# Minibinder mutations against a Bacteroidales helix-turn-helix protein

The target, a DNA binding HTH domain-containing protein from a Bacteroidales bacterium (possibly just one domain of it): MKITLTNEQVNSLVETEVAKRVGDYQESYRRELEKLQAQLNEMQATVSALMGAEIKVVKKKKTTNEEFVAMFENGMTNAQIAKETGYNPSYISLKRKNLFKKD

The starting binder, 78 residues long: MSPIQKEFVRLMKQLARLFEKGIAEKKKGKSVTKKLMRDIKTVFGKIKGVMMDDDLDADNELVVDLGNISANIIDLLQ

A model of the two together, with the target as the first chain:
């Protein structure tokens, strides 16, 4: 008895190979970003120490887009959101523009 | 990497080199020059523009962290 692949089985194999190739490209991008993250974290620590500033790592909690929208809709200012989340106010301003640019 | 991802990484590397220059000046007890600070803010402005692009996933946690850390370093160097 010969085993033959159906069109659905062939399509599934193709989809699997495409997913592998996409994953490889995404891994390369992720690796570059991780290197930059480590580099910038070290720089932040260095300049904080030089300035005599006690900068606690201000990223205290990951904040989702839905959580940002809720804070924006509640009328919180960027300064209030910065105090609540630990994000830089300049970054919060960018997030506000990005989340409300939708048509 | 997609073209927009390549551009983000390129700009982040450029910004990192500028940050290294600013940190080197601070280690010598000097202030960051107006020119260097202008260059830093120009590159960061371009990065913010890339993060507004629909093709870049700005919700990527690494992208989010890099944007936030960059803003913190700029505040510290000013």
């Amino acid at each position: 008895m010969k085993i033959t692949l159906t069109n659905e089985q062939v399509n599934s194999l193709v989809e699997t190979e495409v997913a592998k190739r996409v994953g490889d490209y995404q891994e390369s991008y992720r690796r570059e970003l991780e290197k930059l993250q480590a580099q910038l974290n070290e720089m932040q620590a260095t300049v904080s120490a030089l300035m005599g500033a006690e900068i606690k790592v201000v990223k205290k909690k990951k904040t989702t887009n839905e959580e940002f929208v809720a804070m924006f809709e509640n009328g919180m200012t960027n300064a209030q959101i910065a105090k609540e989340t630990g994000y830089n106010p300049s970054y919060i301003s960018l997030k506000r523009k990005n989340l409300f640019k939708k048509d | 990497m997609s073209p927009i991802q390549k551009e983000f990484v390129r700009l982040m590397k450029q910004l990192a080199r500028l940050f290294e220059k600013g940190i080197a000046e601070k280690k010598k007890g000097k202030s960051v020059t107006k020119k260097l600070m202008r260059d830093i803010k120009t590159v960061f402005g371009k990065i913010k523009g890339v993060m507004m692009d629909d093709d870049l996933d700005a919700d990527n946690e690494l992208v989010v962290d890099l944007g936030n850390i960059s803003a913190n370093i700029i505040d510290l160097l000013q």

The site had two parts. A long target helix, running through Y29, L33, L40, V47 and M51, lay against binder helices 1 and 3. A second patch, from target Y87 to K101, met binder helix 2, the following loop and helix 3.

Every structure and binding effect here is a model's prediction, presumably a sensible estimate, and none was measured. Each trial put a mutation into the baseline, meaning the best design up to that point.

## Along the long helix and its margins

With M12→R, the binder was far less likely to bind, by the model. M12, in binder helix 1, had packed against target L36, and the arginine variant could not be placed on the target with confidence. The likely problem was a charge pushed into a hydrophobic contact, where it would lose water and gain no partner.

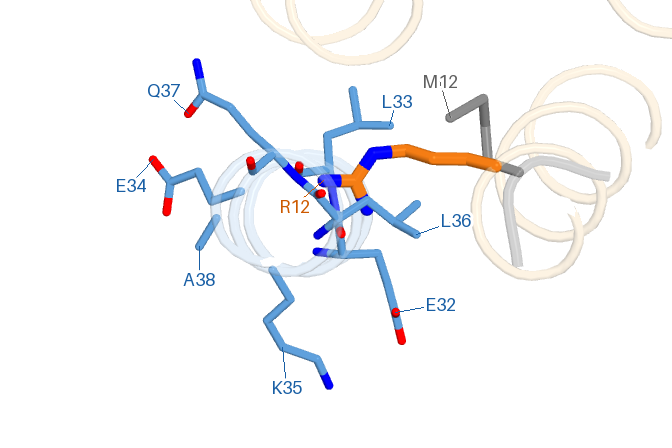
M12→R laid onto the baseline's pose near target E32, L33 and L36, with the old side chain gray, the new one orange and target residues blue. Throughout, dashed lines are the polar contacts of just the one model drawn; the discussion ignores those that don't recur across predictions.

E61→V left predicted binding about the same. In binder helix 3, glutamate had rested against target K62, whereas valine found no consistent partner. Binder K48 also lost target L94, and binder M52 lost target K97 and N98, all at little apparent cost.

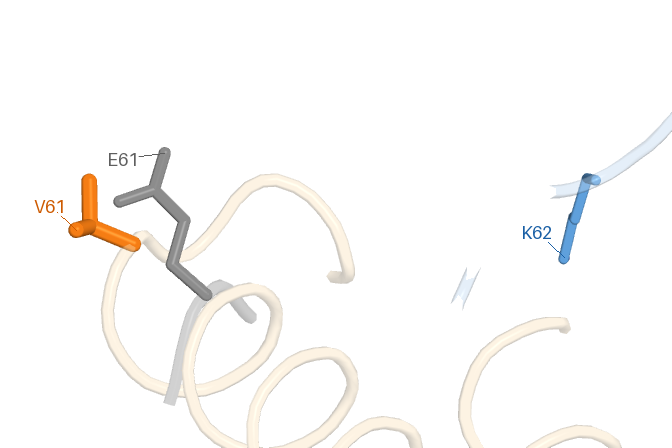
E61→V beside target K62.

The calculation was indifferent to L77→F. Both side chains, at the end of binder helix 3, packed on target V47, so the larger ring seemed to do the same hydrophobic job. Nearby, binder I23 picked up V47 and binder L76 let go of target S48.

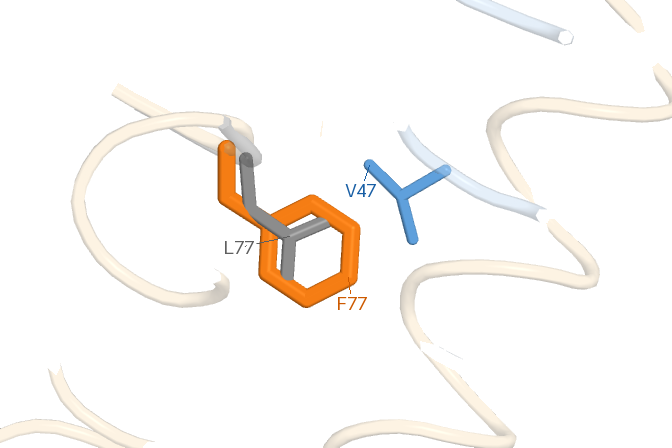
L77→F beside target V47.

K27→R made no real difference to predicted binding. Arginine lay against target L50 as lysine had, which makes sense for two positive side chains with long aliphatic stems. A salt bridge appeared between binder D65 and target K60, without any overall gain.

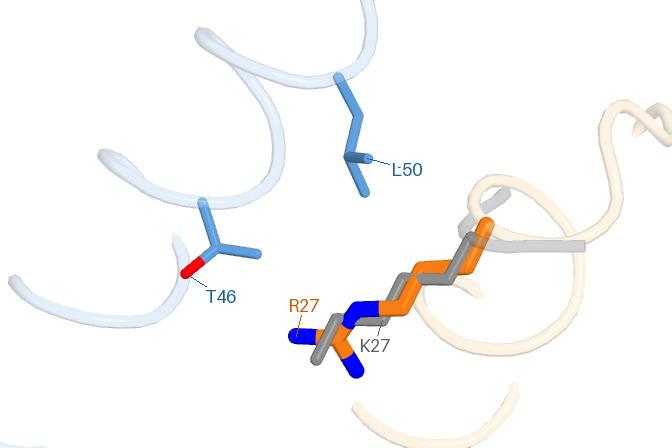
K27→R with target T46 and L50.

After K26→R, the binder was about as likely to bind as before, by the model. This neighboring helix 1 position covered target M51 with either side chain, suggesting that the stem mattered more than the type of charged tip.

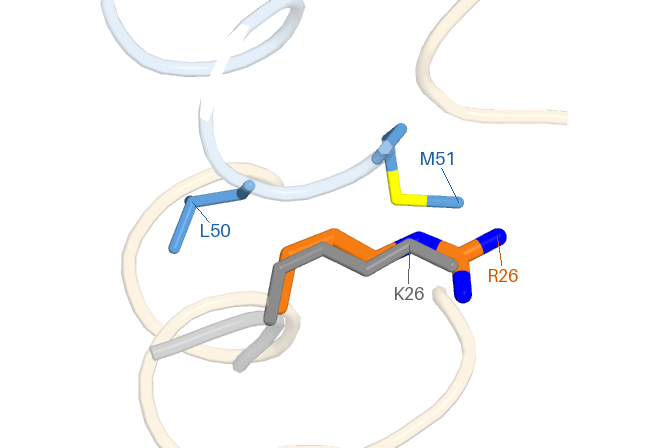
K26→R with target L50 and M51.

S70→D was strongly disfavored by the calculation. The small serine in binder helix 3 had only grazed target L40, yet with aspartate the model found no reliable binding arrangement. A carboxylate next to that leucine would probably be poorly hydrated, so even a position making little contact may have little room for a charge.

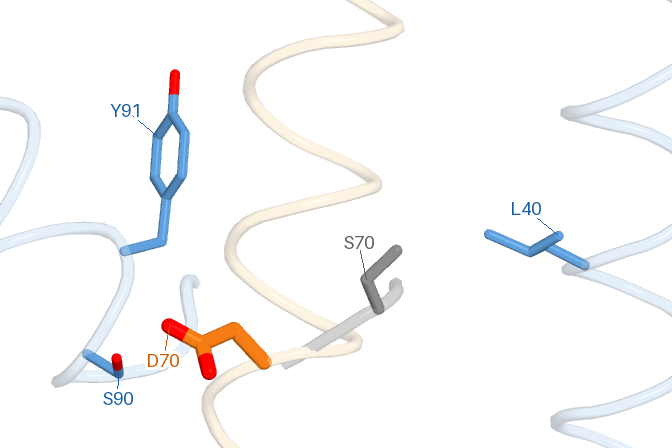
S70→D laid onto the baseline's pose, with target L40, S90 and Y91.

Predicted binding held roughly level with E61→T. Like valine, threonine gave up the contact with target K62 and made no lasting replacement. Since both a nonpolar and a polar residue were tolerated, binder position 61 appeared to contribute little.

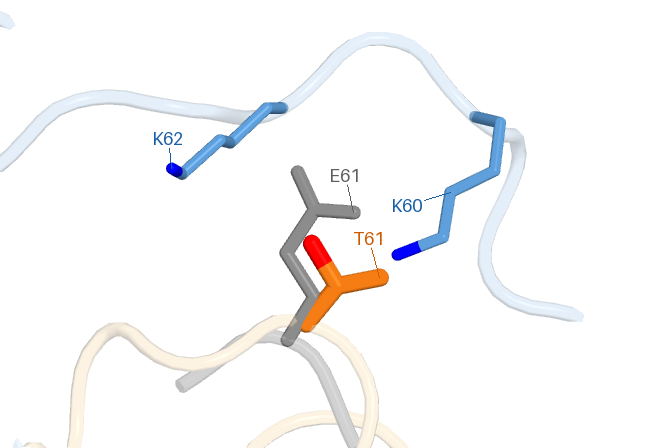
E61→T with target K60 and K62.

F19→I was neither favored nor disfavored by the calculation. Isoleucine in binder helix 1 kept the packing on target M43, which evidently did not need an aromatic ring. Binder I23 reached target V47, and binder M51 gained a backbone hydrogen bond with target N98. None of the mutations so far was kept, so the starting design remained the baseline.

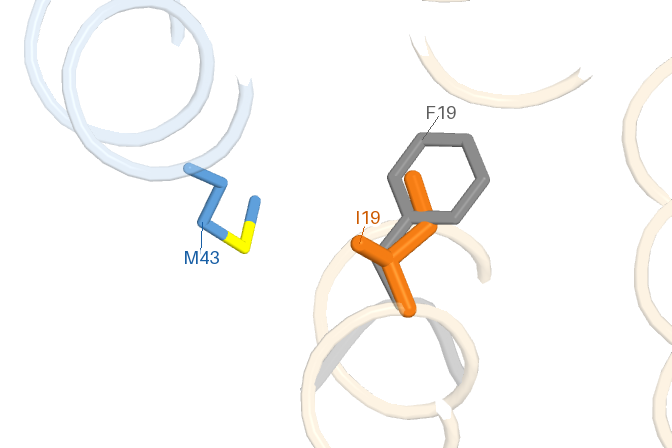
F19→I beside target M43.

## Around target Y29 and Q37

Q5→E made predicted binding stronger, and it entered the baseline. Glutamine and glutamate both packed on target Y29 from the start of binder helix 1. The only added contact was the distant backbone hydrogen bond between binder M51 and target N98, also seen in neutral trials, so the contacts did not explain the gain. Glutamate might have stabilized the helix's N-terminal end or suited this lysine-rich target electrostatically.

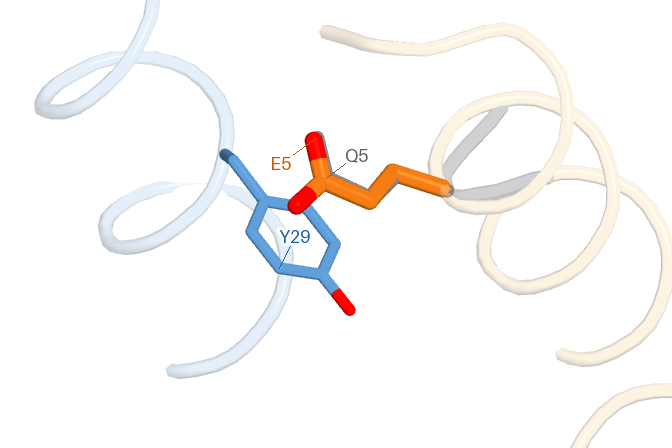
Q5→E beside target Y29.

The calculation favored L62→Y, which was carried forward alongside E5. Leucine, early in binder helix 3, had packed on target L33, E34 and Q37. Tyrosine kept those and extended to target R30, and the salt bridge from binder D65 to target K60 formed as well. A broad ring with a polar tip plausibly suited this mix of leucine and charged side chains.

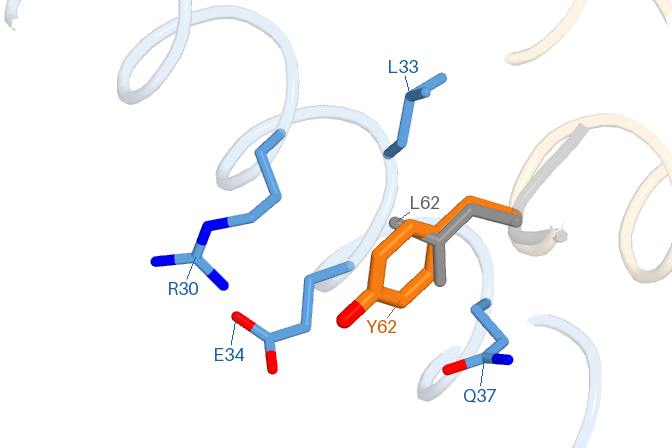
Y62 replacing L62 among target R30, L33, E34 and Q37.

D65→N weakened predicted binding sharply. Aspartate in binder helix 3 had made a hydrogen bond to target Q37 and the salt bridge to target K60. Asparagine still bonded to and packed on Q37 but lost the bridge, while binder M12 came off target L40 and binder N68 off target Y91. With side chains so alike in shape, the missing negative charge was the likeliest cause.

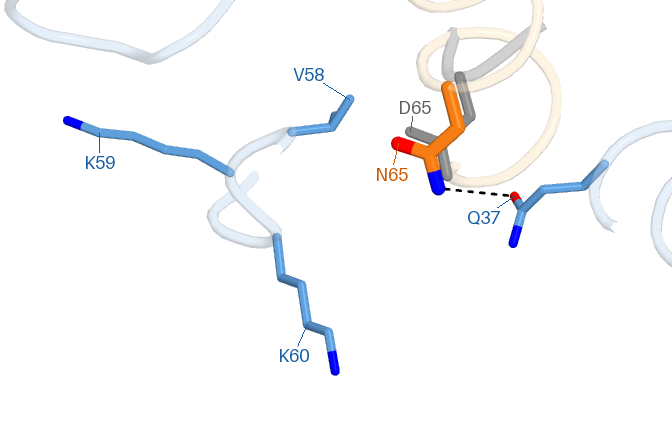
D65→N with target Q37, V58, K59 and K60.

By the model, E5→R left the binder much less likely to bind. Arginine still packed on target Y29, and binder D57 gained a hydrogen bond to that tyrosine, although the backbone bond between binder M51 and target N98 disappeared. Glutamate had beaten glutamine and now far outdid arginine, which pointed to a preference for negative charge, though no direct charged partner was seen.

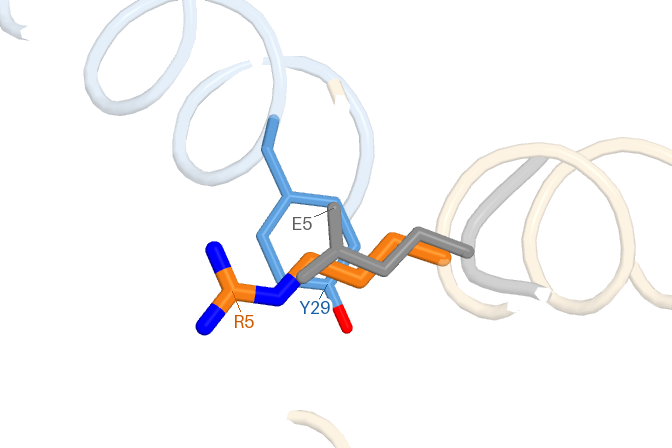
E5→R beside target Y29.

D65→R was heavily disfavored by the calculation. Arginine merely packed against target Q37, losing both the hydrogen bond there and the salt bridge to target K60, which it may have repelled. Binder M12 lost target L40, and helix 2 loosened at target L94 and N98. Together with the asparagine result, this suggested that binder position 65 needed its acid.

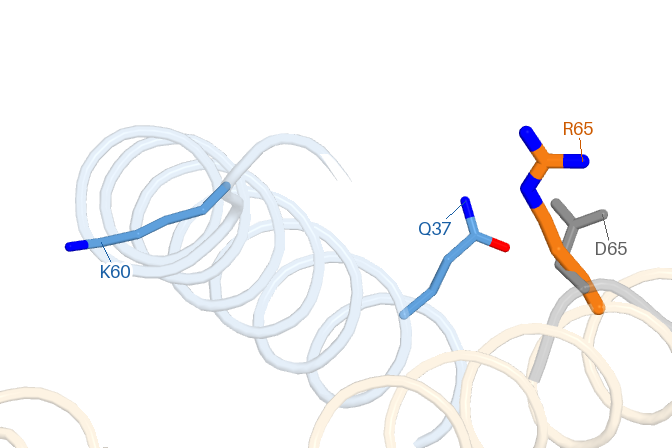
D65→R with target Q37 and K60.

## The binder's loop and the middle of helix 3

Predicted binding was weaker with D53→Y. Aspartate, in the loop after binder helix 2, had only brushed target K101, and tyrosine settled on nothing. The salt bridge from binder D65 to target K60 also vanished. Giving up an acid near a lysine, for a ring with nothing to cover, may have been the cost.

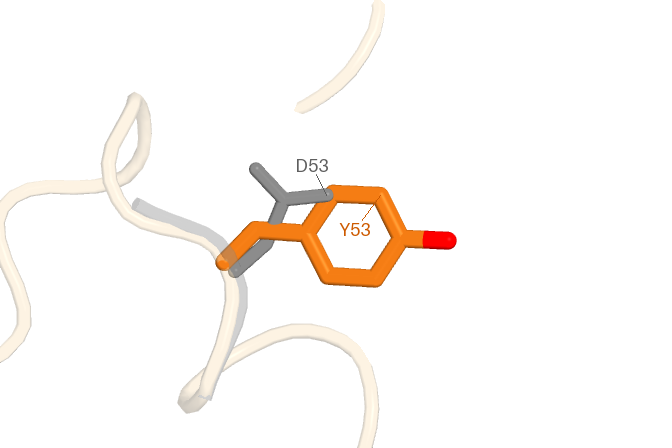
D53→Y, with no target residue close enough to be drawn.

V63→M made the binder less likely to bind, by the model. Valine in binder helix 3 had lightly touched target Y29 and L33. Methionine packed properly on L33, but binder M51 lost its backbone bond with target N98 and binder D65 its bridge to target K60. The longer side chain perhaps nudged the binder out of position, trading polar contacts for local packing.

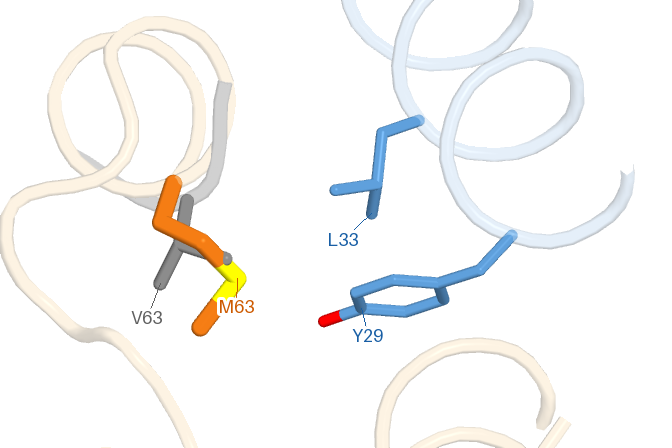
V63→M with target Y29 and L33.

G67→F was favored by the calculation and joined E5 and Y62 in the baseline. Glycine in binder helix 3 had scarcely reached target Y91, whereas phenylalanine packed on target S90, Y91 and L94. Binder F44 also gained target S90, and binder N68 gained target V58. The ring probably filled an empty hydrophobic space, and replacing glycine may have steadied the helix.

The gain came although binder K48 lost target L94, binder M52 lost its packing on target K101, and binder D65 lost its bridge to target K60. That bridge was thus dispensable here, and may not be the whole reason for the earlier preference for aspartate.

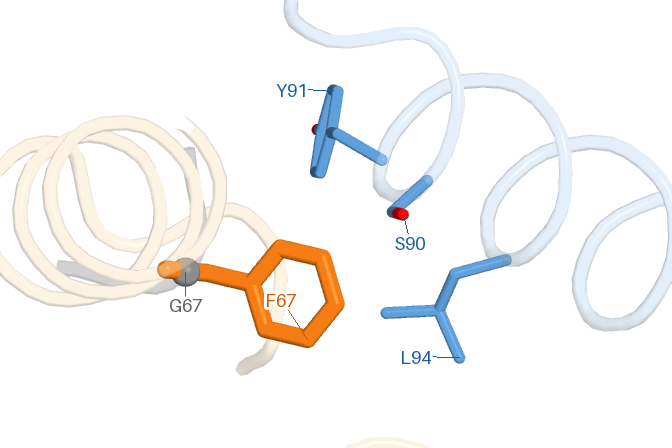
G67→F with target S90, Y91 and L94.

I69→V left predicted binding essentially unchanged and was not kept. Valine packed on target L40 and Q44 just as isoleucine had, and binder M52 regained its packing on target K101. The extra carbon at this helix 3 position seemed to matter little.

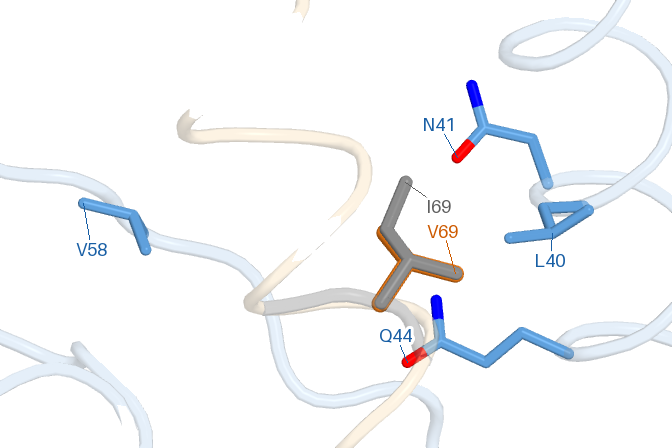
I69→V with target L40, N41, Q44 and V58.

## The assembled interface

The best design carried Q5→E/L62→Y/G67→F. It was far more likely to bind than the starting design, by the model, and its interface was predicted with confidence. In that structure, binder Y62 also made a hydrogen bond to target E34.

Its sequence: MSPIEKEFVRLMKQLARLFEKGIAEKKKGKSVTKKLMRDIKTVFGKIKGVMMDDDLDADNEYVVDLFNISANIIDLLQ

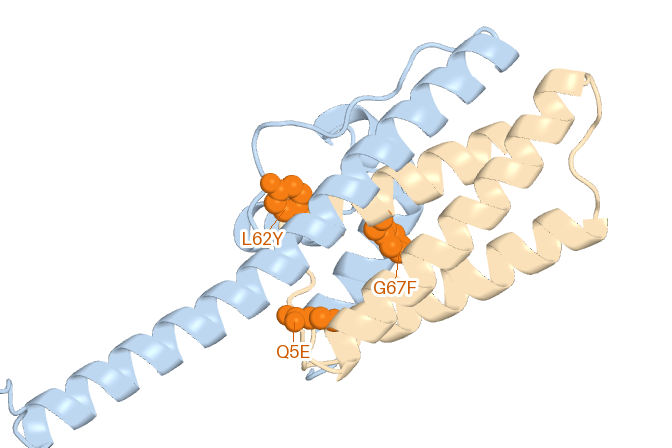
The final complex, with the target pale blue, the binder pale orange and side chains that differ from the start shown as orange spheres.

## What this target wants from a binder

The predictions favor a hydrophobic face along the target's long helix: binder M12 on target L36 and L40, F19 on M43, I69 on L40, and L77 on V47. Similar nonpolar residues were interchangeable at binder positions 19, 69 and 77, as were lysine and arginine at 26 and 27. Binder position 61 was also permissive.

They favor aromatic residues where there was more surface to cover, with tyrosine at binder 62 reaching target R30 to Q37, and phenylalanine at binder 67 lying on target S90, Y91 and L94. They also favor acids at binder 5, over target Y29, and at binder 65, which hydrogen-bonded to target Q37. Binder N72 and D75 bonded to target N88, and binder D54 and D59 paired with target K101 and K95, but those positions went untested.

The calculation most strongly disfavors charge against the target's leucines (arginine at binder 12, aspartate at 70), arginine at binder 5, and loss of the acid at binder 65. Added bulk at binder 53 or 63 also weakened predicted binding, so the predictions favor keeping aspartate and valine there.